# Mutating an antibody against a DUF6429 domain-containing protein

Target, the DUF6429 domain-containing protein: MEADDDKVDAAILGLLWLTLHDGRRAWKGFDWDALDRLHRKGLIDAPANRNKSVVLTDEGLHRSEEFFRALFARPET

Starting antibody Fv, numbered sequentially along each chain: VH: QVQLQQPGSELVRPGASVKLSCKASGYSLTMFIVHWVKQRPGQGLEWIGNIIPVVGITNYNEKFKRKATLTVDTSSNTAYMELSSLTSEDSAVYFCTVGALKYWGQGTSVTVSS VL: DVVMTQTPLSLPVSLGDQASISCRSSQSSLFFNGVDSLHWYLQKPGQSPKLLIYKASNRDSGVPDRFSGSGSGTDFTLKISRVEAEDLGVYFCSQTRGITTTFGGGTKLEIK

A model of the two together, with the target as the first chain:
């Protein structure tokens, strides 16, 4: 039973929004293969092994919020 | 980068339904959220709703829950919006947009005419 | 429900003037990570909206630096430092709260 990569990548992109700091940095605590896929999609800069954070591209910053809201935000009334 | 193609116009009768298409090229819709926006002539923009293809979830503006139905066909990379029970109030330009409302189709002008 | 109010409704200017457009929301756009979900668009006649400024103050790629966005929470401003003929059209702000997006009513920038 294998994870659905598209669902994993969407979830991780949304969770990067949750930990956003210093403009476009987010905490790096996710699967390396998923981060590599997000990088190849142009959503984050190349993740360096020694950094504790990743840098969102303009596209990644813009799209991470809507994935967080779509997947993880509590419904607002 | 990603490009969205919509038909230019649709002429439909009151009481009928219409299904509007939004074909994406350049990138798969699976990592996008597709939004639909209404603009009546000379008026502002109204958000209709969105669909998240990766999980198959749809969200609607309350005003449009009984009017619009959103779907995506991932094999054709095309999003659809069906508008039902058409009235003259539905005459408008309808846009699809992705990338958190950054990339827009050119819009489909729907005219509801008896 | 979110109410977005743009002022002015119409803004006649001469070429080279500075222009300032206001967007006010009935509810804060600020997310707890410190980022506002407030965006600015230009729609030219017969065209779809074009993103100018995202998340209050970030210019989209290719947008001239004469455009700037400022503000946080409920009050936001778009400024054009020197209006050019190509800037003519209707400007909209938008805000996302939860899963819902709301647009402002628009401001028509006209060359007098």
């Amino acid at each position: 039973m294998e994870a659905d990569d598209d669902k994993v990548d969407a979830a991780i992109l949304g969770l990067l929004w949750l930990t956003l700091h210093d403009g476009r940095r987010a905490w790096k605590g996710f699967d390396w293969d998923a981060l590599d896929r997000l990088h190849r999609k142009g959503l984050i800069d190349a993740p360096a092994n020694r950094n504790k954070s990743v840098v969102l591209t303009d596209e990644g910053l813009h799209r991470s919020e809507e994935f967080f809201r779509a997947l993880f935000a509590r419904p607002e009334t | 980068q990603v490009q969205l193609q919509q038909p230019g116009s649709e002429l439909v009768r009151p009481g009928a339904s219409v299904k509007l298409s939004c074909k994406a090229s350049g990138y798969s819709l699976t990592m996008f959220i597709v939004h639909w926006v209404k603009q009546r002539p000379g008026q502002g923009l109204e958000w209709i709703g969105n669909i998240i293809p990766v999980v198959g979830i749809t969200n609607y503006n309350e005003k449009f829950k009984r009017k619009a139905t959103l779907t995506v066909d991932t094999s054709s990379n095309t999003a659809y919006m069906e508008l039902s029970s058409l009235t003259s109030e539905d005459s408008a330009v309808y846009f699809c947009t992705v990338g958190a409302l950054k990339y827009w189709g050119q819009g489909t002008s729907v005219t509801v005419s008896s | 429900d979110v109410v977005m109010t743009q002022t002015p409704l119409s803004l006649p200017v001469s070429l080279g003037d500075q222009a300032s457009i206001s967007c006010r929301s009935s509810q804060s756009s600020l997310f707890f990570n410190g980022v506002d979900s407030l965006h600015w668009y230009l729609q030219k006649p017969g065209q779809s909206p074009k993103l100018l400024i995202y998340k209050a103050s970030n210019r989209d790629s290719g947008v001239p630096d004469r455009f700037s966005g400022s503000g946080s929470g409920t009050d936001f401003t778009l400024k054009i430092s020197r209006v050019e003929a190509e800037d003519l059209g209707v400007y909209f702000c938008s805000q996302t709260r939860g899963i819902t997006t709301t647009f402002g009513g628009g401001t028509k920038l006209e060359i007098k």

All structures and all gains or losses in binding described here are computed predictions, untested by experiment.

## CDR-L1, CDR-L3 and CDR-H1

The first mutant carried light-chain N33F. In the starting design, which served as the baseline, Asn33 of CDR-L1 hydrogen-bonded to the backbone of the target's Trp17 and lay against Trp17 and Leu20. The mutation was predicted to be harmless. Phe33 rested on the target's Leu18 instead, and nonpolar contact may have compensated for the missing bond. The baseline stayed the same.

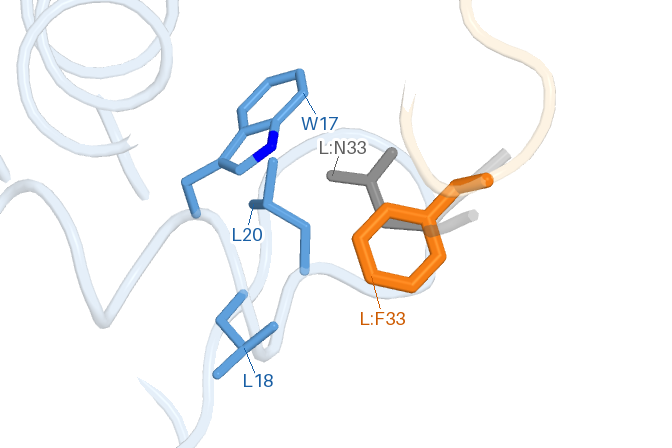
Light-chain N33F near the target's Trp17, Leu18 and Leu20, with the old side chain gray, the new one orange and target residues blue. Throughout, dashed lines are the polar contacts of just the one model drawn; the discussion ignores those that don't recur across predictions.

Light-chain I99T changed a CDR-L3 residue that only grazed the target's Arg69. Predicted binding was essentially unchanged, and the mutation was set aside. Thr99 was just as peripheral, which probably explains the tolerance. Light-chain Ser37 lost its hydrogen bond to Arg69 at no apparent cost.

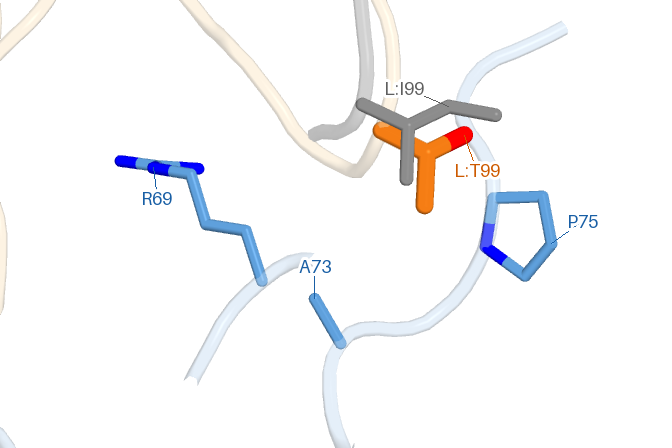
Light-chain I99T with the target's Arg69, Ala73 and Pro75.

Heavy-chain F32I replaced a CDR-H1 ring that leaned on the target's Arg63. This was predicted to be harmless, leaving the baseline in place. Ile32 kept the contact, suggesting that an aromatic ring was unnecessary. The backbone hydrogen bonds from heavy-chain Gly99 and Ala100 to the target's His62 disappeared, as they had with N33F, so they seemed dispensable.

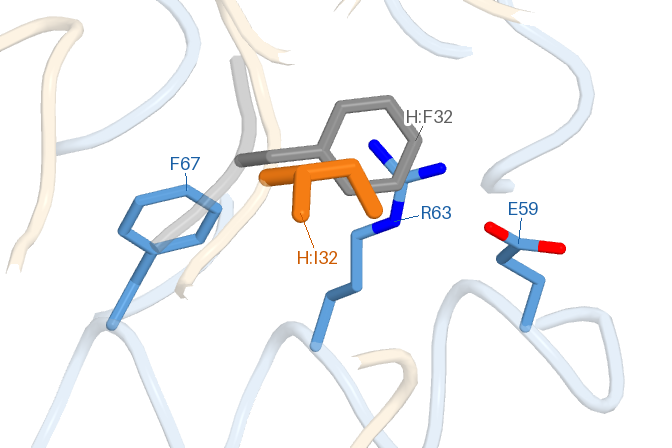
Heavy-chain F32I beside the target's Glu59, Arg63 and Phe67.

## Along the target helix from Glu59 to Ala70

Heavy-chain G99H added a side chain in CDR-H3, where Gly99 had bonded to the target's His62 through its backbone. The mutant was predicted to be harmful and was dropped. His99 pressed against the target's Glu59, His62 and Arg63, while neighboring heavy-chain Ala100 lost its bond to His62 and its packing on Glu66. The ring probably crowded a loop lying close to the helix.

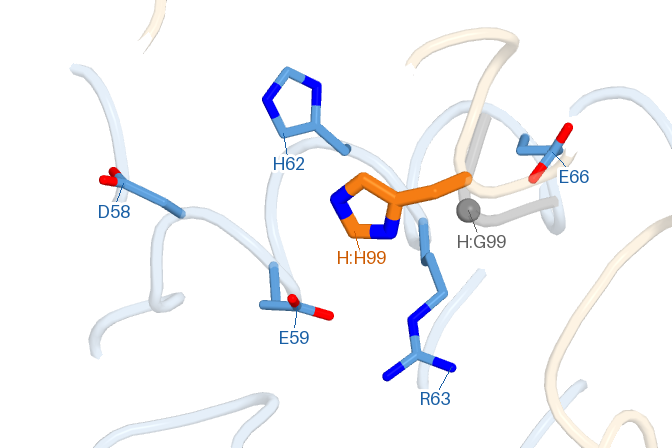
Heavy-chain G99H among the target's Asp58, Glu59, His62, Arg63 and Glu66.

In CDR-L1, light-chain S37Q lengthened a serine that hydrogen-bonded to the target's Glu65 and Arg69. The prediction marked it as harmful, so serine stayed. Gln37 bonded only to Glu65, and heavy-chain Ala100 came away from the target's His62. Since I99T had lost the Arg69 bond without penalty, the extra length was the likelier problem.

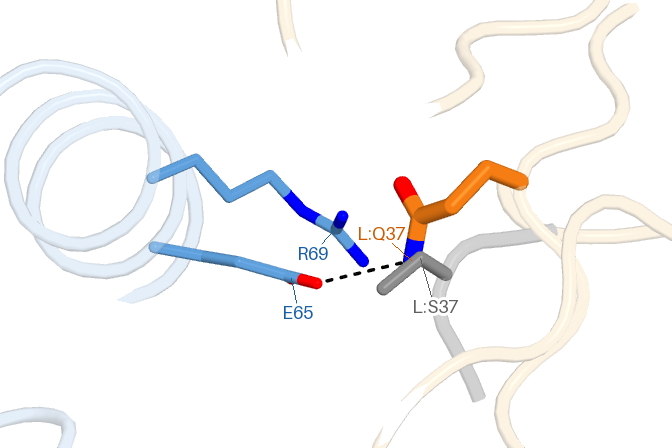
Light-chain S37Q with the target's Glu65 and Arg69.

Heavy-chain I52R put a charge in CDR-H2, where Ile52 sat against the target's Ala70. It was predicted to be very harmful and was discarded. The complex could no longer be modelled reliably, so the new contacts were unknown. Plausibly, a long, charged side chain could not fit against the nonpolar patch formed by the target's Phe67, Ala70 and Leu71.

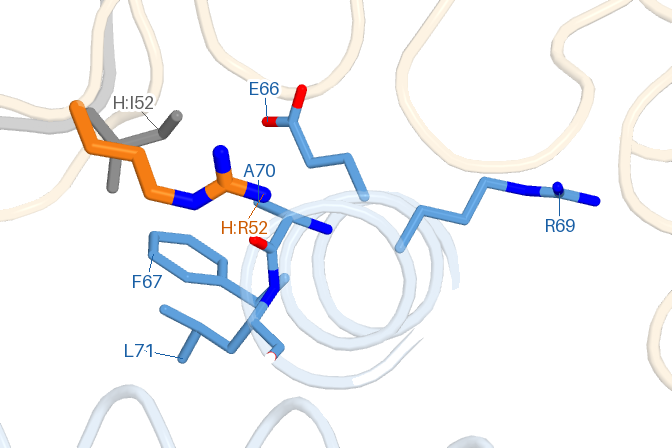
Heavy-chain I52R laid onto the earlier design's pose, with the target's Glu66, Phe67, Arg69, Ala70 and Leu71.

## Around the target's Trp17, Phe67 and Arg69

Light-chain N33K returned to the asparagine that touched the target's Trp17 and Leu20 and bonded to the Trp17 backbone. This mutation was predicted to be helpful, and the mutant became the baseline. Lys33 lay along Trp17 and hydrogen-bonded to the backbone of the target's Leu18. A donor able to reach that backbone, which phenylalanine lacked, may explain the gain. Across the interface, heavy-chain Thr30 and Val54 picked up contacts with the target's Asp6 and Ala10, respectively.

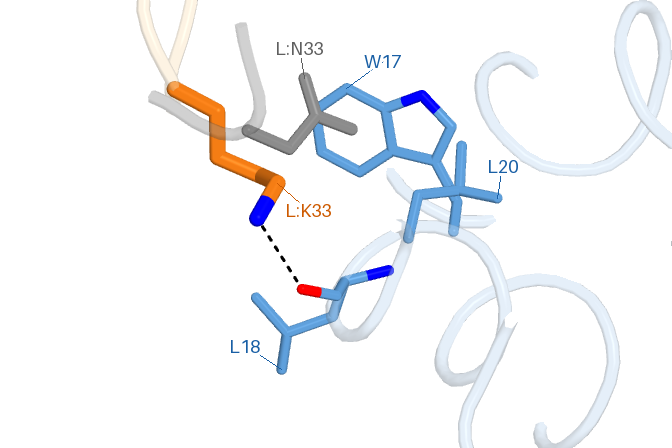
Light-chain N33K beside the target's Trp17, Leu18 and Leu20.

Light-chain F31Y added a hydroxyl to a CDR-L1 ring that touched the target's Trp17, Glu65, Phe68, Arg69 and Ala73. The change was predicted to be harmless and was not retained. Tyr31 merely brushed the target's Arg69, Ala73, Arg74 and Glu76, and light-chain Ser37 lost both hydrogen bonds. The contacts did not explain why so much could be lost so cheaply.

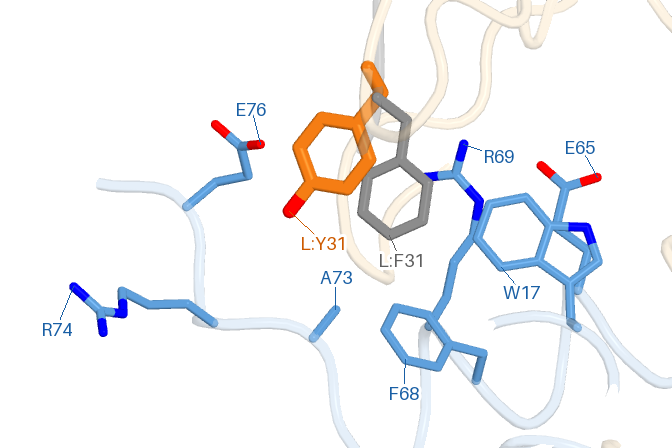
Light-chain F31Y with the target's Trp17, Glu65, Phe68, Arg69, Ala73, Arg74 and Glu76.

Light-chain T100I altered a CDR-L3 residue with no consistent contact to the target. It was predicted to be neutral, and threonine remained. Ile100 found no steady partner either, so its added hydrophobicity presumably had nothing to act on.

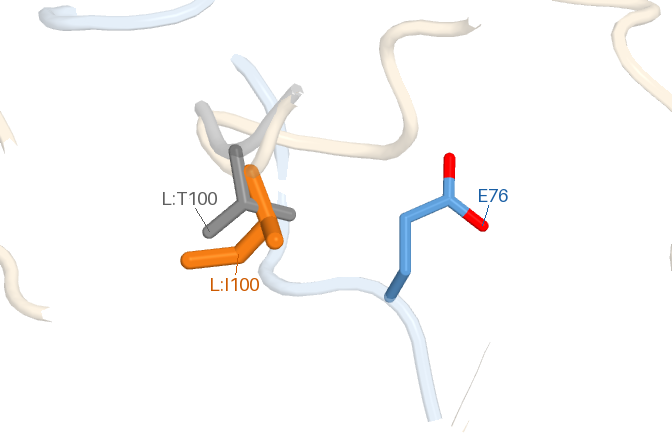
Light-chain T100I and the target's Glu76.

Heavy-chain I33R replaced the CDR-H1 isoleucine that rested on the target's Glu66 and Phe67. The predicted effect was severely harmful, and the baseline was kept. As with I52R, no trustworthy binding pose emerged. Although a nearby glutamate might seem a good partner for arginine, the site probably needed a compact nonpolar side chain against Phe67.

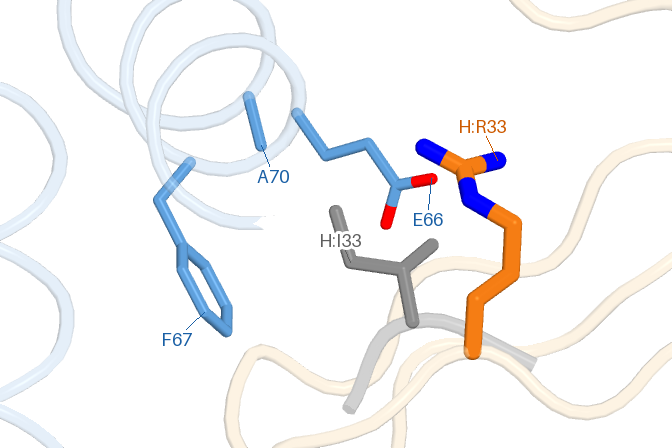
Heavy-chain I33R near the target's Glu66, Phe67 and Ala70.

Light-chain R97Q removed a charge from CDR-L3. Arg97 had formed a salt bridge with the target's Glu76 in the starting design, but in this baseline only skimmed Arg69, Glu76 and Thr77. The mutation was predicted to be harmless and was not adopted. Gln97 stayed loosely near Arg69 and Glu76, suggesting that this intermittent charge pair contributed little.

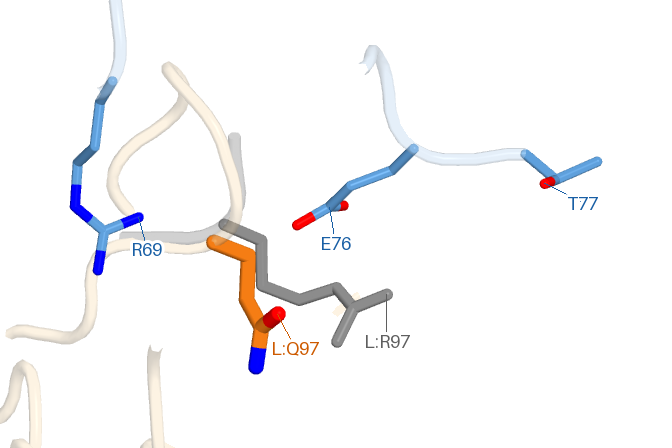
Light-chain R97Q with the target's Arg69, Glu76 and Thr77.

Light-chain F32Y modified a CDR-L1 ring nestled against the target's Trp17, Leu18 and Phe68. No appreciable change in binding was predicted, so phenylalanine stayed. Tyr32 preserved all of those contacts, although heavy-chain Ala100 lost its packing on the target's His62. The shared ring apparently did the work, with room to spare for a hydroxyl.

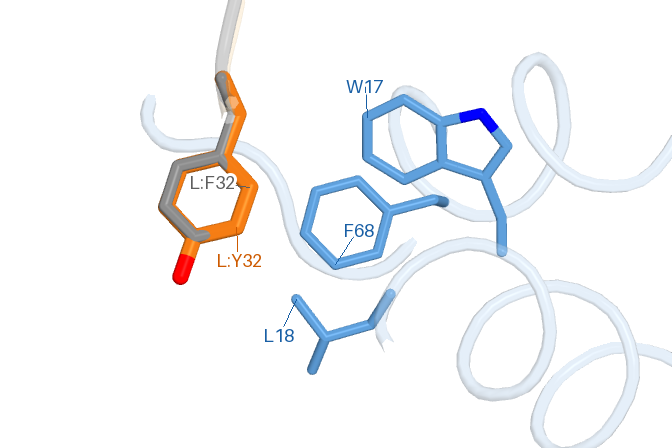
Light-chain F32Y against the target's Trp17, Leu18 and Phe68.

## CDR-H3 and the light-chain loops

Heavy-chain G99K revisited the glycine, which now only lightly touched the target's His62, Arg63 and Glu66. The mutant was predicted to be strongly harmful and was rejected. Lys99 lay against the target's Glu59 and Arg63 and formed a salt bridge with Glu59, while heavy-chain Tyr103 lost its hold on that glutamate. As with histidine, bulk was the likely trouble, perhaps compounded by a positive charge beside Arg63. A new salt bridge did not guarantee better predicted binding.

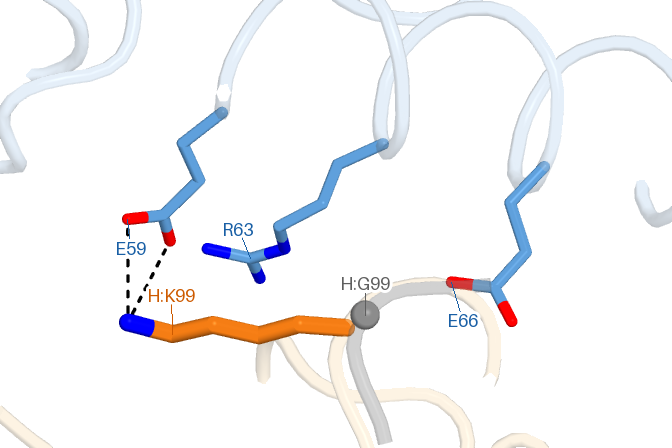
Heavy-chain G99K with the target's Glu59, Arg63 and Glu66.

Light-chain F31V shrank the residue spanning the target's Trp17, Glu65, Phe68, Arg69 and Ala73. The prediction was that this would be harmless, and the baseline stood. Val31 scarcely reached Arg69, while light-chain Lys33 left Trp17 and gained a bond to the backbone of the target's Leu20. Together with F31Y, this suggested that Phe31 mattered less than its broad contact implied.

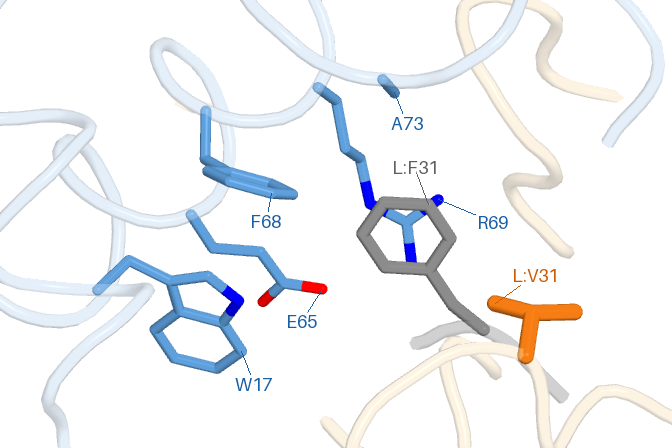
Light-chain F31V among the target's Trp17, Glu65, Phe68, Arg69 and Ala73.

Light-chain K33H exchanged the lysine that lay on the target's Trp17 and bonded to the Leu18 backbone. Relative to that baseline it was predicted to be harmless, and lysine was retained. His33 bonded to the backbones of both Trp17 and Leu18 and rested against Trp17 and Leu20. Lysine and histidine shared the Leu18 bond, which asparagine and phenylalanine lacked, supporting the idea that this bond mattered more than a full positive charge.

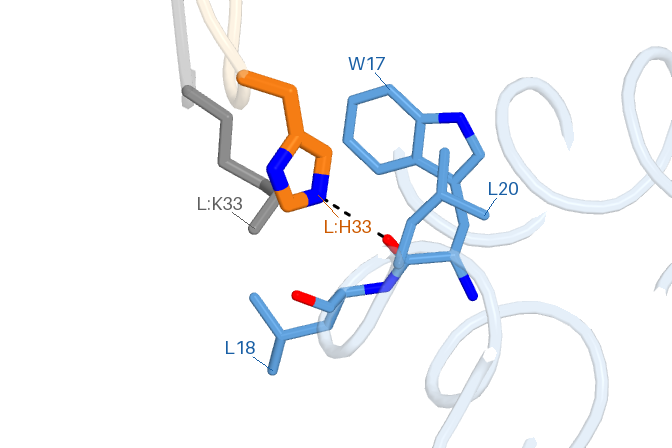
Light-chain K33H beside the target's Trp17, Leu18 and Leu20.

Light-chain I99N placed a polar group where Ile99 now leaned on the target's Arg69. It was predicted to make little difference and was not carried forward. Asn99 made only glancing contact with the target's Arg69 and Ala70. Like the earlier threonine, it suggested that this position did not depend on hydrophobic packing.

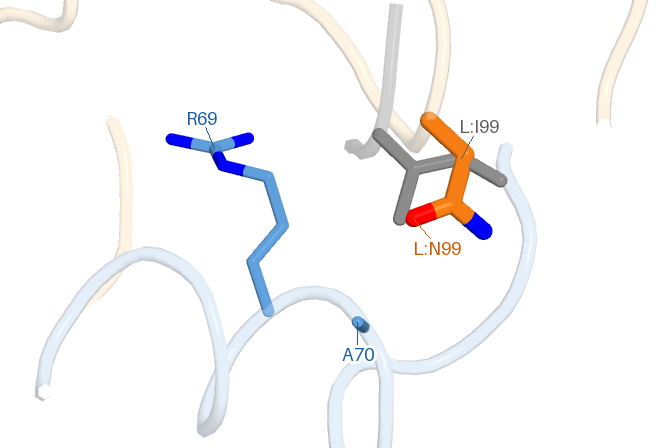
Light-chain I99N with the target's Arg69 and Ala70.

Heavy-chain G99S gave a small polar side chain to the glycine lying loosely by the target's His62, Arg63 and Glu66. The mutation was predicted to be helpful and joined light-chain N33K in the baseline. Ser99 hydrogen-bonded to the target's Glu59 and touched Arg63, and light-chain Ile99 gained contact with the target's Ala70. Heavy-chain Tyr103 lost Glu59 just as it had with G99K, so that loss alone could not explain lysine's penalty. Serine probably supplied a bond while fitting a space too tight for histidine or lysine.

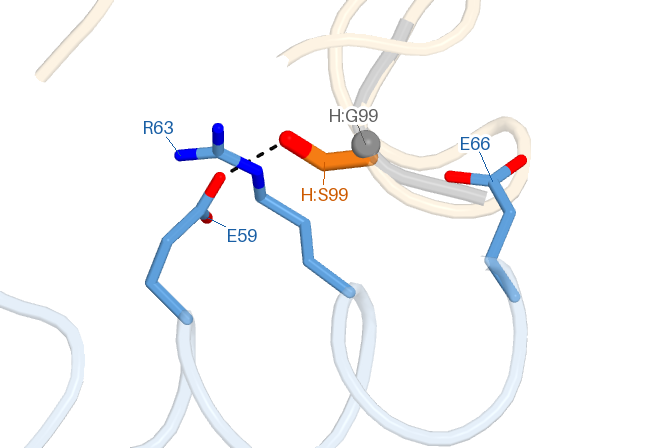
Heavy-chain G99S near the target's Glu59, Arg63 and Glu66.

Light-chain S37Y enlarged the serine, which in this baseline hydrogen-bonded to the target's Arg69. The change was predicted to be harmful and was left out. Tyr37 lay against the target's Glu65 and Arg69 without that bond, and light-chain Lys55 lost its salt bridge to Glu65. With glutamine also disfavored, the simplest inference was that larger side chains crowded this cluster of polar contacts.

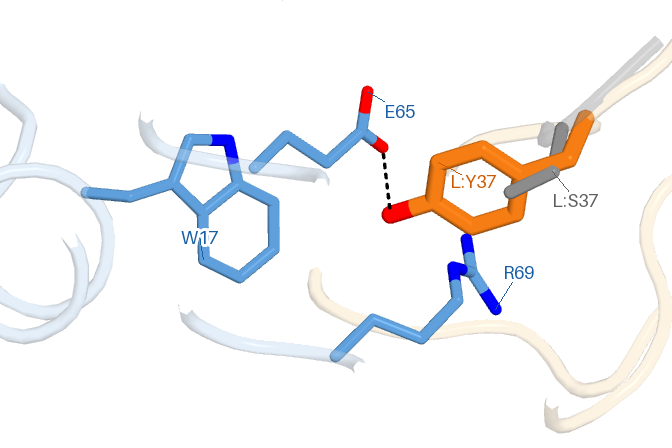
Light-chain S37Y with the target's Trp17, Glu65 and Arg69.

## The whole interface

The best design combined light-chain N33K with heavy-chain G99S. It was predicted to bind far better than the starting antibody, with a confidently modelled interface.

Final sequence: VH: QVQLQQPGSELVRPGASVKLSCKASGYSLTMFIVHWVKQRPGQGLEWIGNIIPVVGITNYNEKFKRKATLTVDTSSNTAYMELSSLTSEDSAVYFCTVSALKYWGQGTSVTVSS VL: DVVMTQTPLSLPVSLGDQASISCRSSQSSLFFKGVDSLHWYLQKPGQSPKLLIYKASNRDSGVPDRFSGSGSGTDFTLKISRVEAEDLGVYFCSQTRGITTTFGGGTKLEIK

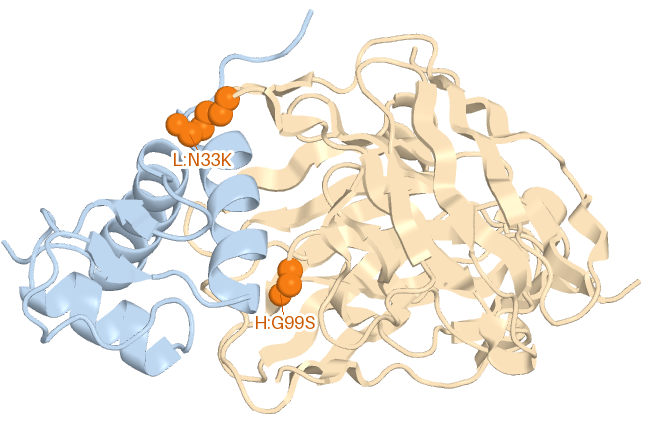
The final complex, with the target pale blue, the binder pale orange and side chains that differ from the start as orange spheres.

The predictions favored a binder that covered the target helix from Glu59 to Leu71 while reaching the patch around Trp17. On the helix, they favored compact nonpolar residues at heavy-chain 33 and 52, beside the target's Phe67 and Ala70; arginine was very harmful at either. Small hydrogen-bonding residues suited heavy-chain 99, facing the target's Glu59, and light-chain 37, facing Arg69. At the Trp17 patch, light-chain 33 did best with lysine or histidine donating a bond to the target's Leu18 backbone, and light-chain 32 accepted either aromatic ring tried.

Other modelled contacts were never tested by mutation. Heavy-chain Met31 and Val54 covered the target's first helix around Ala10, heavy-chain His35 bonded to the target's Glu66, and light-chain Lys55 paired with the target's Glu65. Heavy-chain 32 and light-chain 31, 97, 99 and 100 tolerated their substitutions without gaining from them. Above all, the predictions argued against placing bulky or long charged side chains at the close-fitting sites along the helix, even where they offered extra contacts or a salt bridge.